# A nanobody against a bacterial PadR-family regulator

The target is a bacterial transcription regulator PadR N-terminal domain-containing protein.

Target sequence: MFMIYILIIIMKIKKLENKLNEKEKGCDFSLHRVSRFIQPSILLFLSRKPSYGYELIEKLKDLGFHEESIDIGAVYRTLRKLEEEGFVKSSWQTKESRKKRVYKITPNGKVLLRIWVERIKERKEALEKFIEFYHGGKL

Starting nanobody, numbered sequentially: QVQLVETGGGLVQPGGSLRLSCTASGFISRNDYLTWYRQAPGKQRELVAVISYSGRSRNYTDSVRGRFTISRDNTKNMVYLQMNSLKPEDTAVYYCNVLFSSSWGQGTQVTVSS

A model of the two together, with the target as the first chain:
Amino acid sequence: MFMIYILIIIMKIKKLENKLNEKEKGCDFSLHRVSRFIQPSILLFLSRKPSYGYELIEKLKDLGFHEESIDIGAVYRTLRKLEEEGFVKSSWQTKESRKKRVYKITPNGKVLLRIWVERIKERKEALEKFIEFYHGGKL
Amino acid sequence: QVQLVETGGGLVQPGGSLRLSCTASGFISRNDYLTWYRQAPGKQRELVAVISYSGRSRNYTDSVRGRFTISRDNTKNMVYLQMNSLKPEDTAVYYCNVLFSSSWGQGTQVTVSS
């Protein structure tokens, strides 16, 4: 199932690379996968308390994303999408004579968060199996 | 593109049971979750239950946990919602959908009334 999606992504990346990049890229050791956790991280933080957008960005660093730059635009795009789909709500609050947007998780968002936690647990188990096999463990 | 049709709604007394069915036609990815939502008049659409393609992962909103069971039959392309111990607050139009899809069917009315 993931193979078809990966193939589609690979074809799109090759198309872009043919257009934009003449220089060969070496192996990439970076943690490009950080962006995959923006949505569940937002839901997790909002499950604890309502928060402003800037607070969510700061908390993302605390989950061990400090080795990568946090894409601030992606965080706000994710918040907008979550609100459009009913997983998050926002309202304006006056604080220090300024209006700031406060975000809250909805009951639908709590269900979505539980799904994410199950998916993350499955991935954790798969990664642990990979490391175990490397150290001579059984599959 | 997938077409989802909800059936099985009706009028039932408090404490009663109902089984909703959702018939899927078209392609559903093995990475997709299927859902039941409900919407009462004047309220926002509520995510009630979610099931993974394999059927192994099932999640519910708190107000229905222990009373509702989502299931699926992949040989018939069907998704079900078994609703037990029904309460007046379960009254709503119920919708089946793919998670994150914005394309909604007609839904099926469930009314729980004395």
């Amino acid at each position: 199932m993931f193979m078809i999606y990966i193939l589609i992504i690979i074809m799109k990346i090759k198309k872009l690379e043919n257009k934009l990049n003449e220089k060969e890229k070496g192996c990439d050791f970076s943690l490009h996968r950080v962006s995959r956790f923006i949505q569940p991280s937002i839901l997790l933080f909002l499950s604890r308390k309502p928060s402003y957008g800037y607070e969510l960005i700061e908390k993302l660093k605390d989950l061990g994303f400090h080795e990568e730059s946090i894409d601030i635009g992606a965080v706000y795009r994710t918040l907008r999408k979550l609100e459009e789909e009913g997983f998050v709500k926002s309202s304006w609050q006056t604080k220090e004579s300024r209006k700031k947007r406060v975000y809250k998780i909805t009951p639908n968002g709590k269900v979505l968060l539980r799904i994410w936690v199950e998916r993350i647990k499955e991935r954790k188990e798969a990664l642990e199996k990979f490391i175990e096999f490397y150290h001579g463990g059984k599959l | 593109q997938v077409q989802l049709v909800e059936t099985g709604g009706g009028l039932v007394q408090p404490g009663g049971s109902l089984r909703l069915s959702c018939t899927a036609s078209g392609f559903i990815s093995r990475n997709d979750y299927l859902t039941w939502y409900r919407q009462a008049p004047g309220k926002q659409r509520e995510l009630v239950a979610v099931i993974s393609y394999s059927g192994r992962s099932r999640n519910y909103t708190d107000s229905v946990r222990g009373r509702f069971t989502i299931s699926r039959d992949n040989t018939k392309n069907m998704v079900y919602l078994q609703m037990n111990s029904l309460k007046p607050e379960d009254t709503a139009v119920y919708y089946c959908n793919v998670l994150f899809s914005s394309s909604w069917g007609q839904g099926t009315q469930v009314t729980v009334s004395s």

All structures and outcomes here are computed predictions of the interface, not measurements.

## CDR2 and its neighbors along the target helix

The first variant carries Arg58Ile in CDR2, and its predicted engagement of the target is reduced relative to the starting design. Arg58 only grazes target Glu118, and isoleucine makes no lasting contact. So marginal a contact does little to explain the loss. The starting design remains the current lead.

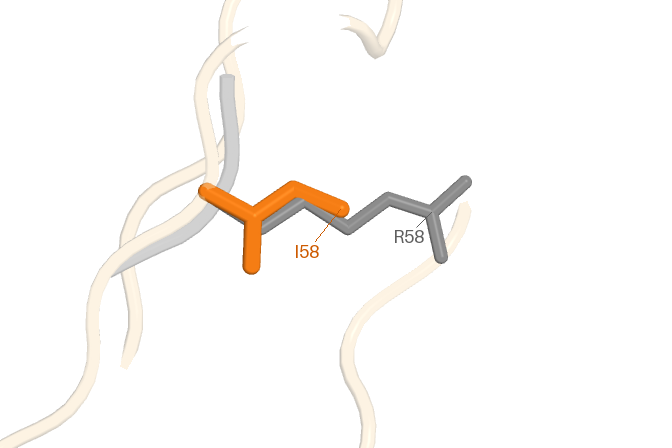
Arg58Ile, with the old binder laid onto the new pose, the old side chain gray and the new one orange; target residues, otherwise blue, are too distant to be drawn. Each close-up shows one of several predicted models, with close polar atoms joined by dashes; a bond that most other predictions lack is treated as absent in the text.

For the variant with Tyr33His in CDR1 and Asn59Gly in CDR2, predicted binding deteriorates sharply. In the lead, Tyr33 rests against target Ile115 and Arg119, while Asn59 touches the same isoleucine and hydrogen-bonds to target Glu118. The variant cannot be placed reliably on the target. A smaller ring and a missing side chain plausibly leave this helix less well covered, but the two effects cannot be separated.

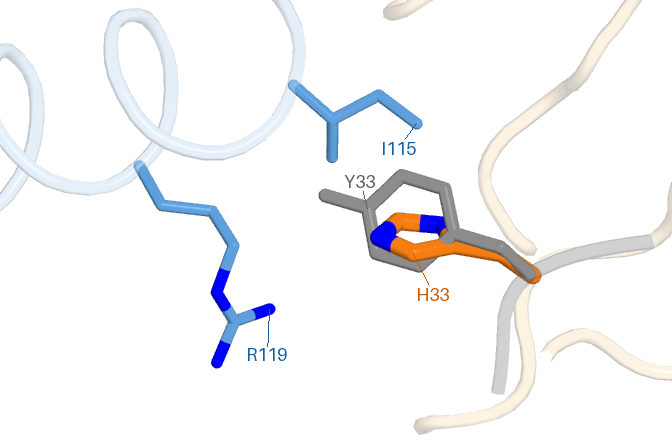
Tyr33His, laid onto the earlier design's pose, with target Ile115 and Arg119.

With Leu99Lys in CDR3, the modelled interaction is severely undermined. Leu99 lies at the edge of a hydrophobic patch formed by target Phe87, Leu112 and Ile115. The variant has no dependable pose, possibly because a charged amine is costly to bring near this nonpolar surface.

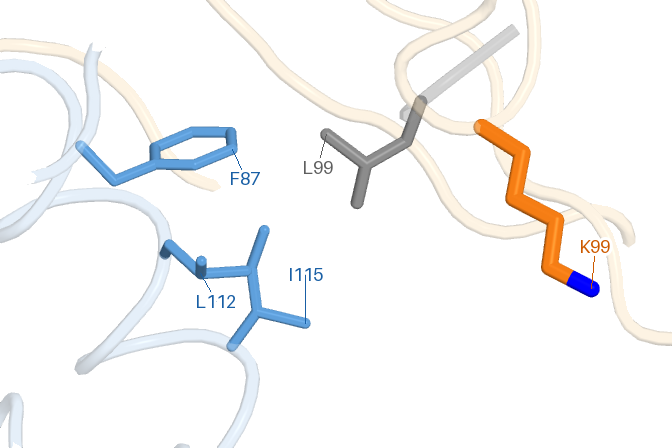
Leu99Lys, laid onto the earlier design's pose, with target Phe87, Leu112 and Ile115.

Ser57Gln and Asn59Gln, both in CDR2, together improve predicted engagement relative to the current lead. Both original residues hydrogen-bond to target Glu118. Gln57 instead lies along target Glu118, Arg119 and Glu122, hydrogen-bonding to the last, while Gln59 packs against target Arg114 and Ile115 and hydrogen-bonds to the arginine. Binder Arg56 gains a salt bridge to target Glu122, although binder Val50 loses its packing against target Ile115. The longer side chains seem to reach more of the helix while keeping polar tips for its charged residues. Both mutations are carried forward.

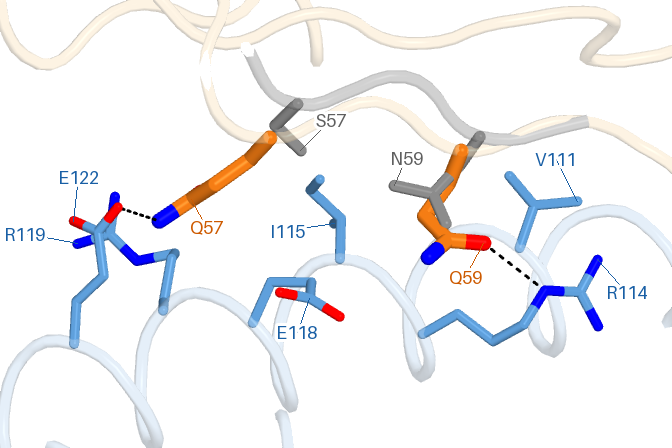
Ser57Gln and Asn59Gln with target Val111, Arg114, Ile115, Glu118, Arg119 and Glu122.

For the CDR2 variant Val50Leu with Gln59Glu, binding is expected to deteriorate greatly. Val50 only brushes target Val111 and Ile115, whereas Gln59 hydrogen-bonds to target Arg114. Glutamate might look like a good partner for that arginine, but it also brings negative charge near target Glu118, and leucine may crowd the helix. No trustworthy pose emerges to distinguish these possibilities.

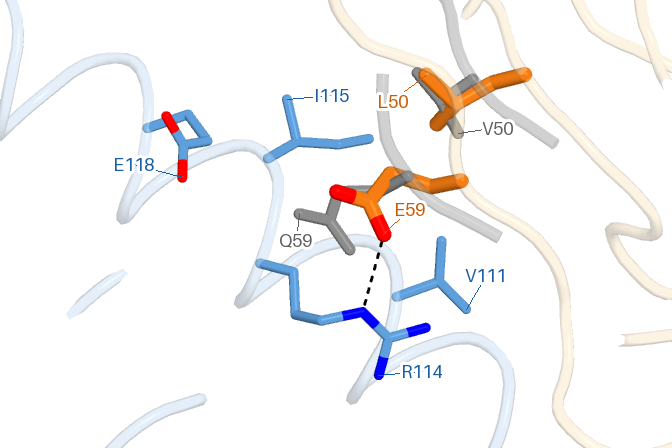
Val50Leu and Gln59Glu with target Val111, Arg114, Ile115 and Glu118.

## The aromatic contacts and the charged edge

With Tyr33Arg in CDR1 and Phe100Gly in CDR3, the predicted interaction is heavily undermined. The lead sets Tyr33 against target Ile115 and Arg119, and Phe100 against target Glu85, Phe87 and Leu112. The variant loses both rings and has no reliable placement. Lost packing is a likely cause, perhaps compounded by repulsion between the new arginine and target Arg119.

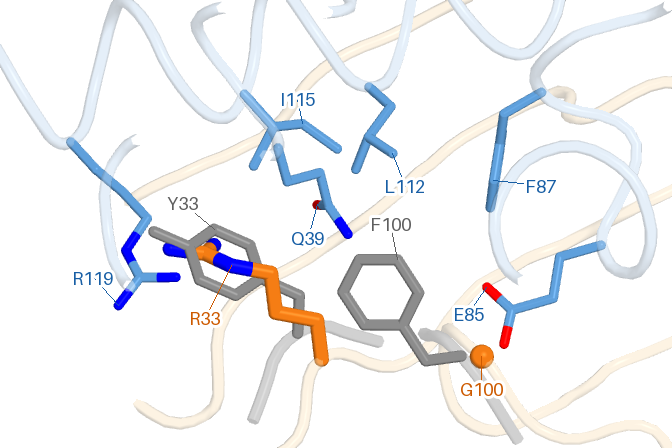
Tyr33Arg and Phe100Gly with target Gln39, Glu85, Phe87, Leu112, Ile115 and Arg119.

Arg56Asn in CDR2 reduces computed engagement relative to the current lead. The salt bridge to target Glu122 gives way to a glancing contact, and binder Gln57 no longer packs against target Arg119. Binder Val50 regains target Ile115, but this apparently cannot replace a long, positive side chain facing the glutamate.

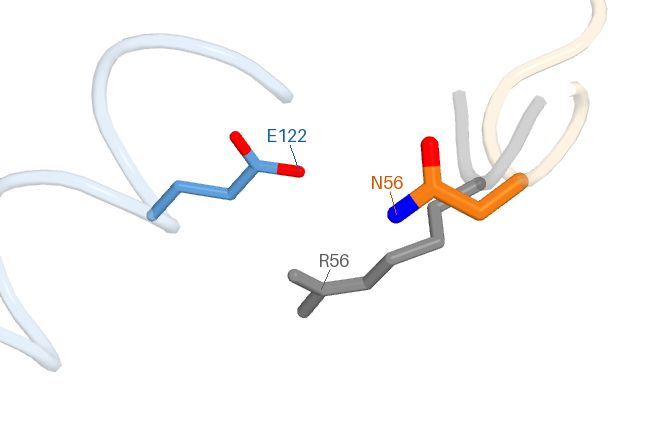
Arg56Asn with target Glu122.

For the variant with Gln57Tyr in CDR2 and Phe100Tyr in CDR3, modelled binding deteriorates markedly. Tyr57 keeps the glutamine's partners, including the hydrogen bond to target Glu122. Tyr100 keeps the phenylalanine's packing and adds a hydrogen bond to target Gln39. Binder Val50 and Leu99 gain packing against target Ile115 and Phe87, respectively, while binder Tyr33 loses target Arg119. These contacts do not explain so large a drop.

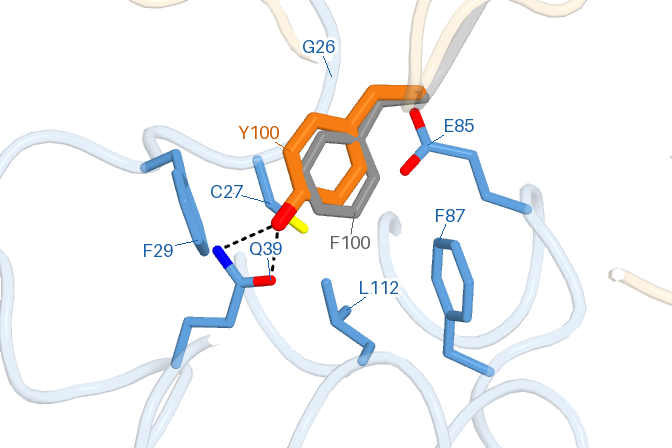
Phe100Tyr, with the old binder laid onto the new pose, among target residues including Gln39, Glu85, Phe87 and Leu112.

Combining Gln59Arg in CDR2 with Phe100Ile in CDR3 is predicted to undermine the interaction badly. No convincing pose is found. Arginine would put a positive charge beside target Arg114, the glutamine's hydrogen-bond partner, and branched isoleucine may fit target Phe87 and Leu112 less well than a flat ring does. Either or both could be responsible.

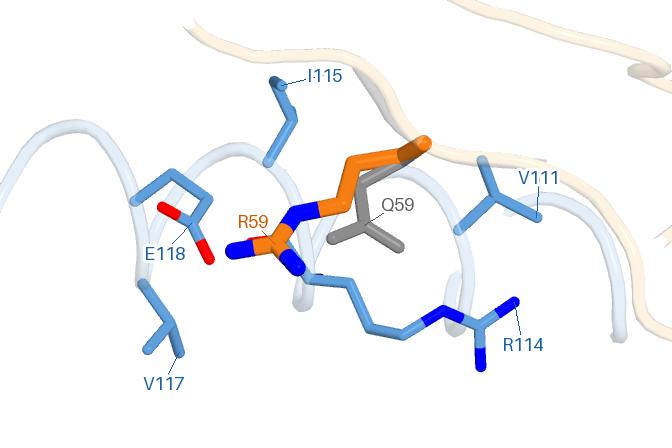
Gln59Arg, laid onto the earlier design's pose, with target Val111, Arg114, Ile115, Val117 and Glu118.

The CDR3 pair Leu99His and Phe100Trp leaves predicted engagement far below that of the current lead. Leu99 skims target Phe87 and Leu112, and Phe100 packs against both. The variant's position is uncertain, but a more polar residue beside a bulkier ring may be a poor match for this patch.

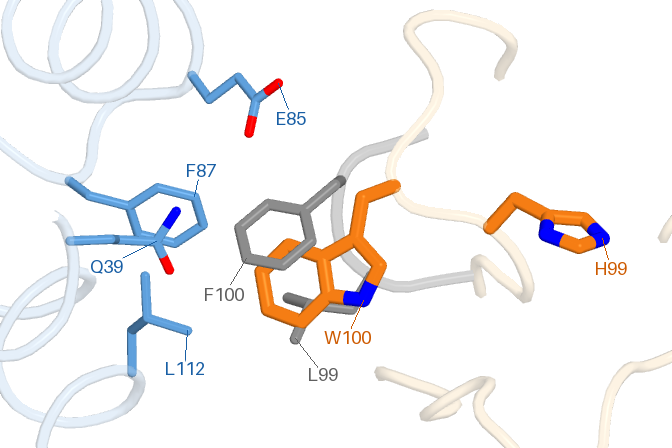
Leu99His and Phe100Trp, laid onto the earlier design's pose, with target Gln39, Glu85, Phe87 and Leu112.

For the variant with Tyr33Pro in CDR1 and Arg56Asn in CDR2, expected binding falls steeply. It gives up the ring against target Ile115 and Arg119 and the charge facing target Glu122, and no dependable pose remains. Arg56Asn alone costs less, so proline probably adds to the damage, through lost packing or a constrained backbone.

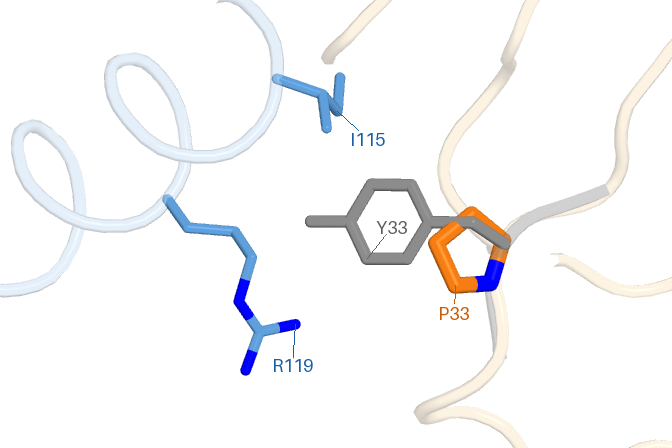
Tyr33Pro, laid onto the earlier design's pose, with target Ile115 and Arg119.

## The CDR2 rim and the patch under CDR3

With Arg58Trp in CDR2, the predicted interaction is reinforced, and this variant becomes the current lead. Arg58 grazes target Ile115, and tryptophan makes only light contact with target Ile115 and Glu118. Nearby, binder Val50 recovers its packing against that isoleucine, while binder Gln59 loses its hydrogen bond to target Arg114. Direct contacts do not explain the gain, which may reflect how the loop settles. Hydrophobicity alone is an unlikely reason, since isoleucine here fares worse in the starting design.

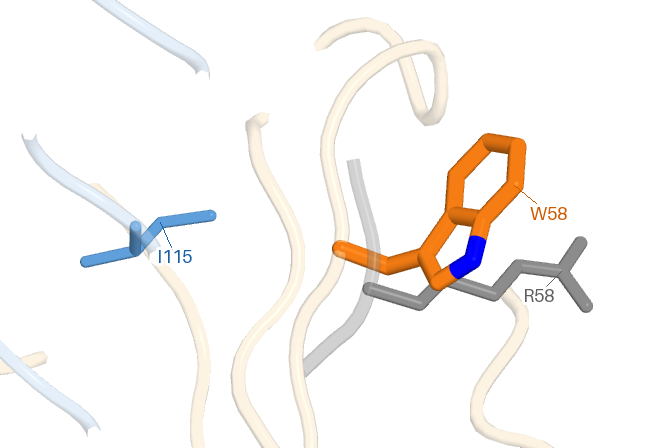
Arg58Trp with target Ile115.

Phe100Gly alone, in CDR3, reduces modelled engagement relative to the new lead. Packing against target Phe87 and Leu112 disappears, leaving only a faint contact with target Glu85. This suggests that the ring's coverage of the patch matters, though glycine may also loosen the loop.

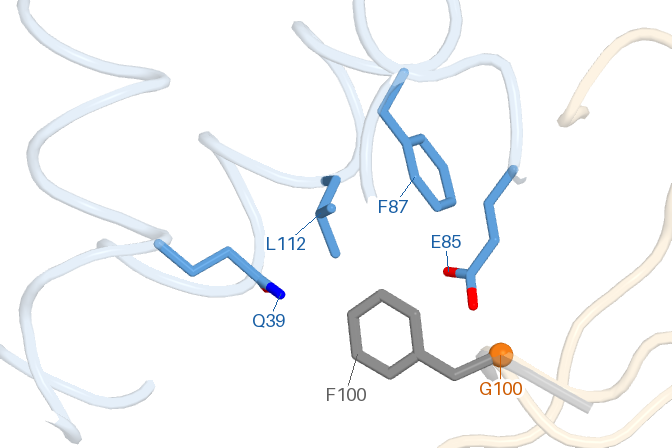
Phe100Gly with target Gln39, Glu85, Phe87 and Leu112.

For the Phe100Leu variant, predicted binding also deteriorates. Leucine still packs against target Phe87 but no longer against Leu112, and a new hydrogen bond from binder Gln57 to the backbone of target Glu118 does not make up the difference. The patch appears to need phenylalanine's reach as well as its nonpolar character.

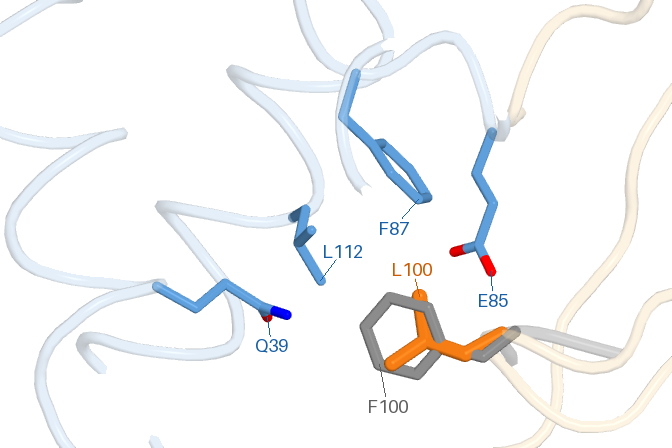
Phe100Leu with target Gln39, Glu85, Phe87 and Leu112.

With Arg56Asp in CDR2 and Leu99Ile in CDR3, the computed interaction is greatly weakened. In the current lead, Arg56 pairs with target Glu122 and Leu99 sits against target Leu112. The variant cannot be positioned with confidence. Replacing a salt bridge with like charges is a plausible cause, although isoleucine's different branching may contribute.

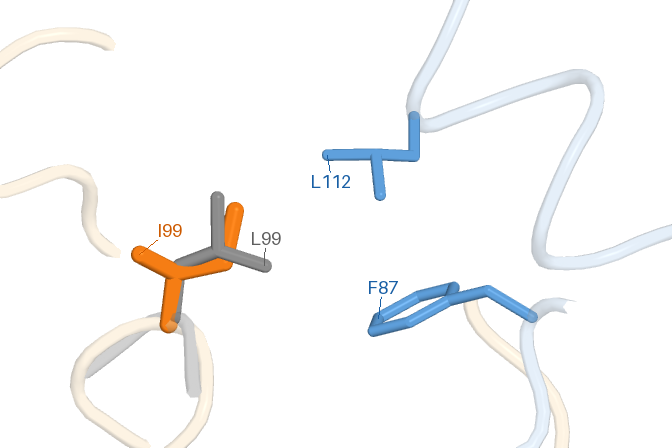
Leu99Ile, laid onto the earlier design's pose, with target Phe87 and Leu112.

Gln59Asn in CDR2 with Phe100Gly in CDR3 sharply reduces predicted engagement relative to the current lead. There, Gln59 lies against target Arg114 and Ile115 and hydrogen-bonds to target Glu118, while Phe100 covers the hydrophobic patch. The variant has no reliable pose and loses more than Phe100Gly alone, suggesting that glutamine's extra length matters in this setting.

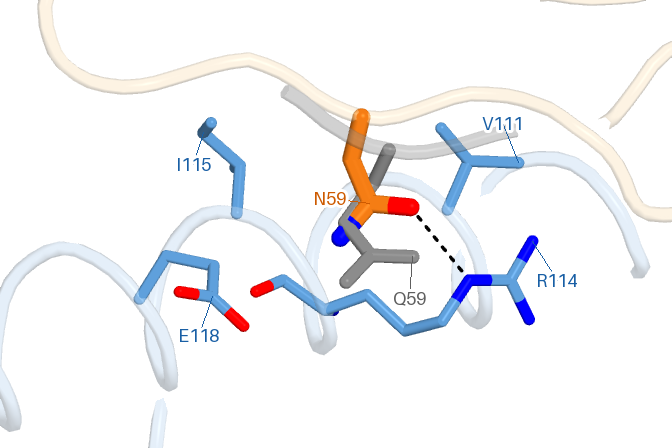
Gln59Asn with target Val111, Arg114, Ile115 and Glu118.

## The interface as a whole

The best design carries Ser57Gln, Arg58Trp and Asn59Gln. It is predicted to engage the target far better than the starting nanobody, with moderate confidence in the modelled interface.

Final sequence: QVQLVETGGGLVQPGGSLRLSCTASGFISRNDYLTWYRQAPGKQRELVAVISYSGRQWQYTDSVRGRFTISRDNTKNMVYLQMNSLKPEDTAVYYCNVLFSSSWGQGTQVTVSS

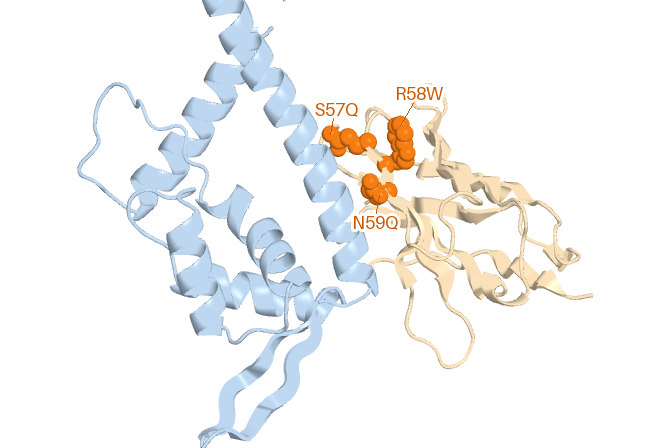
The final complex, with the target pale blue, the binder pale orange and the side chains that differ from the start as orange spheres.

Along the target helix from Arg114 to Glu122, the predictions favor long polar side chains in CDR2: Arg56 for the salt bridge, and Gln57 and Gln59 for combined packing and hydrogen bonding. Binder Trp58 is favored despite little direct contact. Binder Tyr33 and Val50 cover target Ile115, though neither is mutated alone. At target Phe87 and Leu112, the preference is for nonpolar CDR3 residues, with Leu99 beside a Phe100 that spans both.

The framework contributes contacts that no variant tests. The backbones of binder Arg45 and Leu47 hydrogen-bond to target Asn108, while target Arg114 meets the backbone of binder Tyr60 and forms a salt bridge with binder Asp62, close to the like charge of binder Arg65.

The predictions argue against removing the binder's positive charge at 56, placing lysine at 99 or shrinking Phe100. Less certainly, since the evidence comes from paired mutations, they also disfavor replacing Tyr33, putting either charge at 59, or enlarging the ring at 100.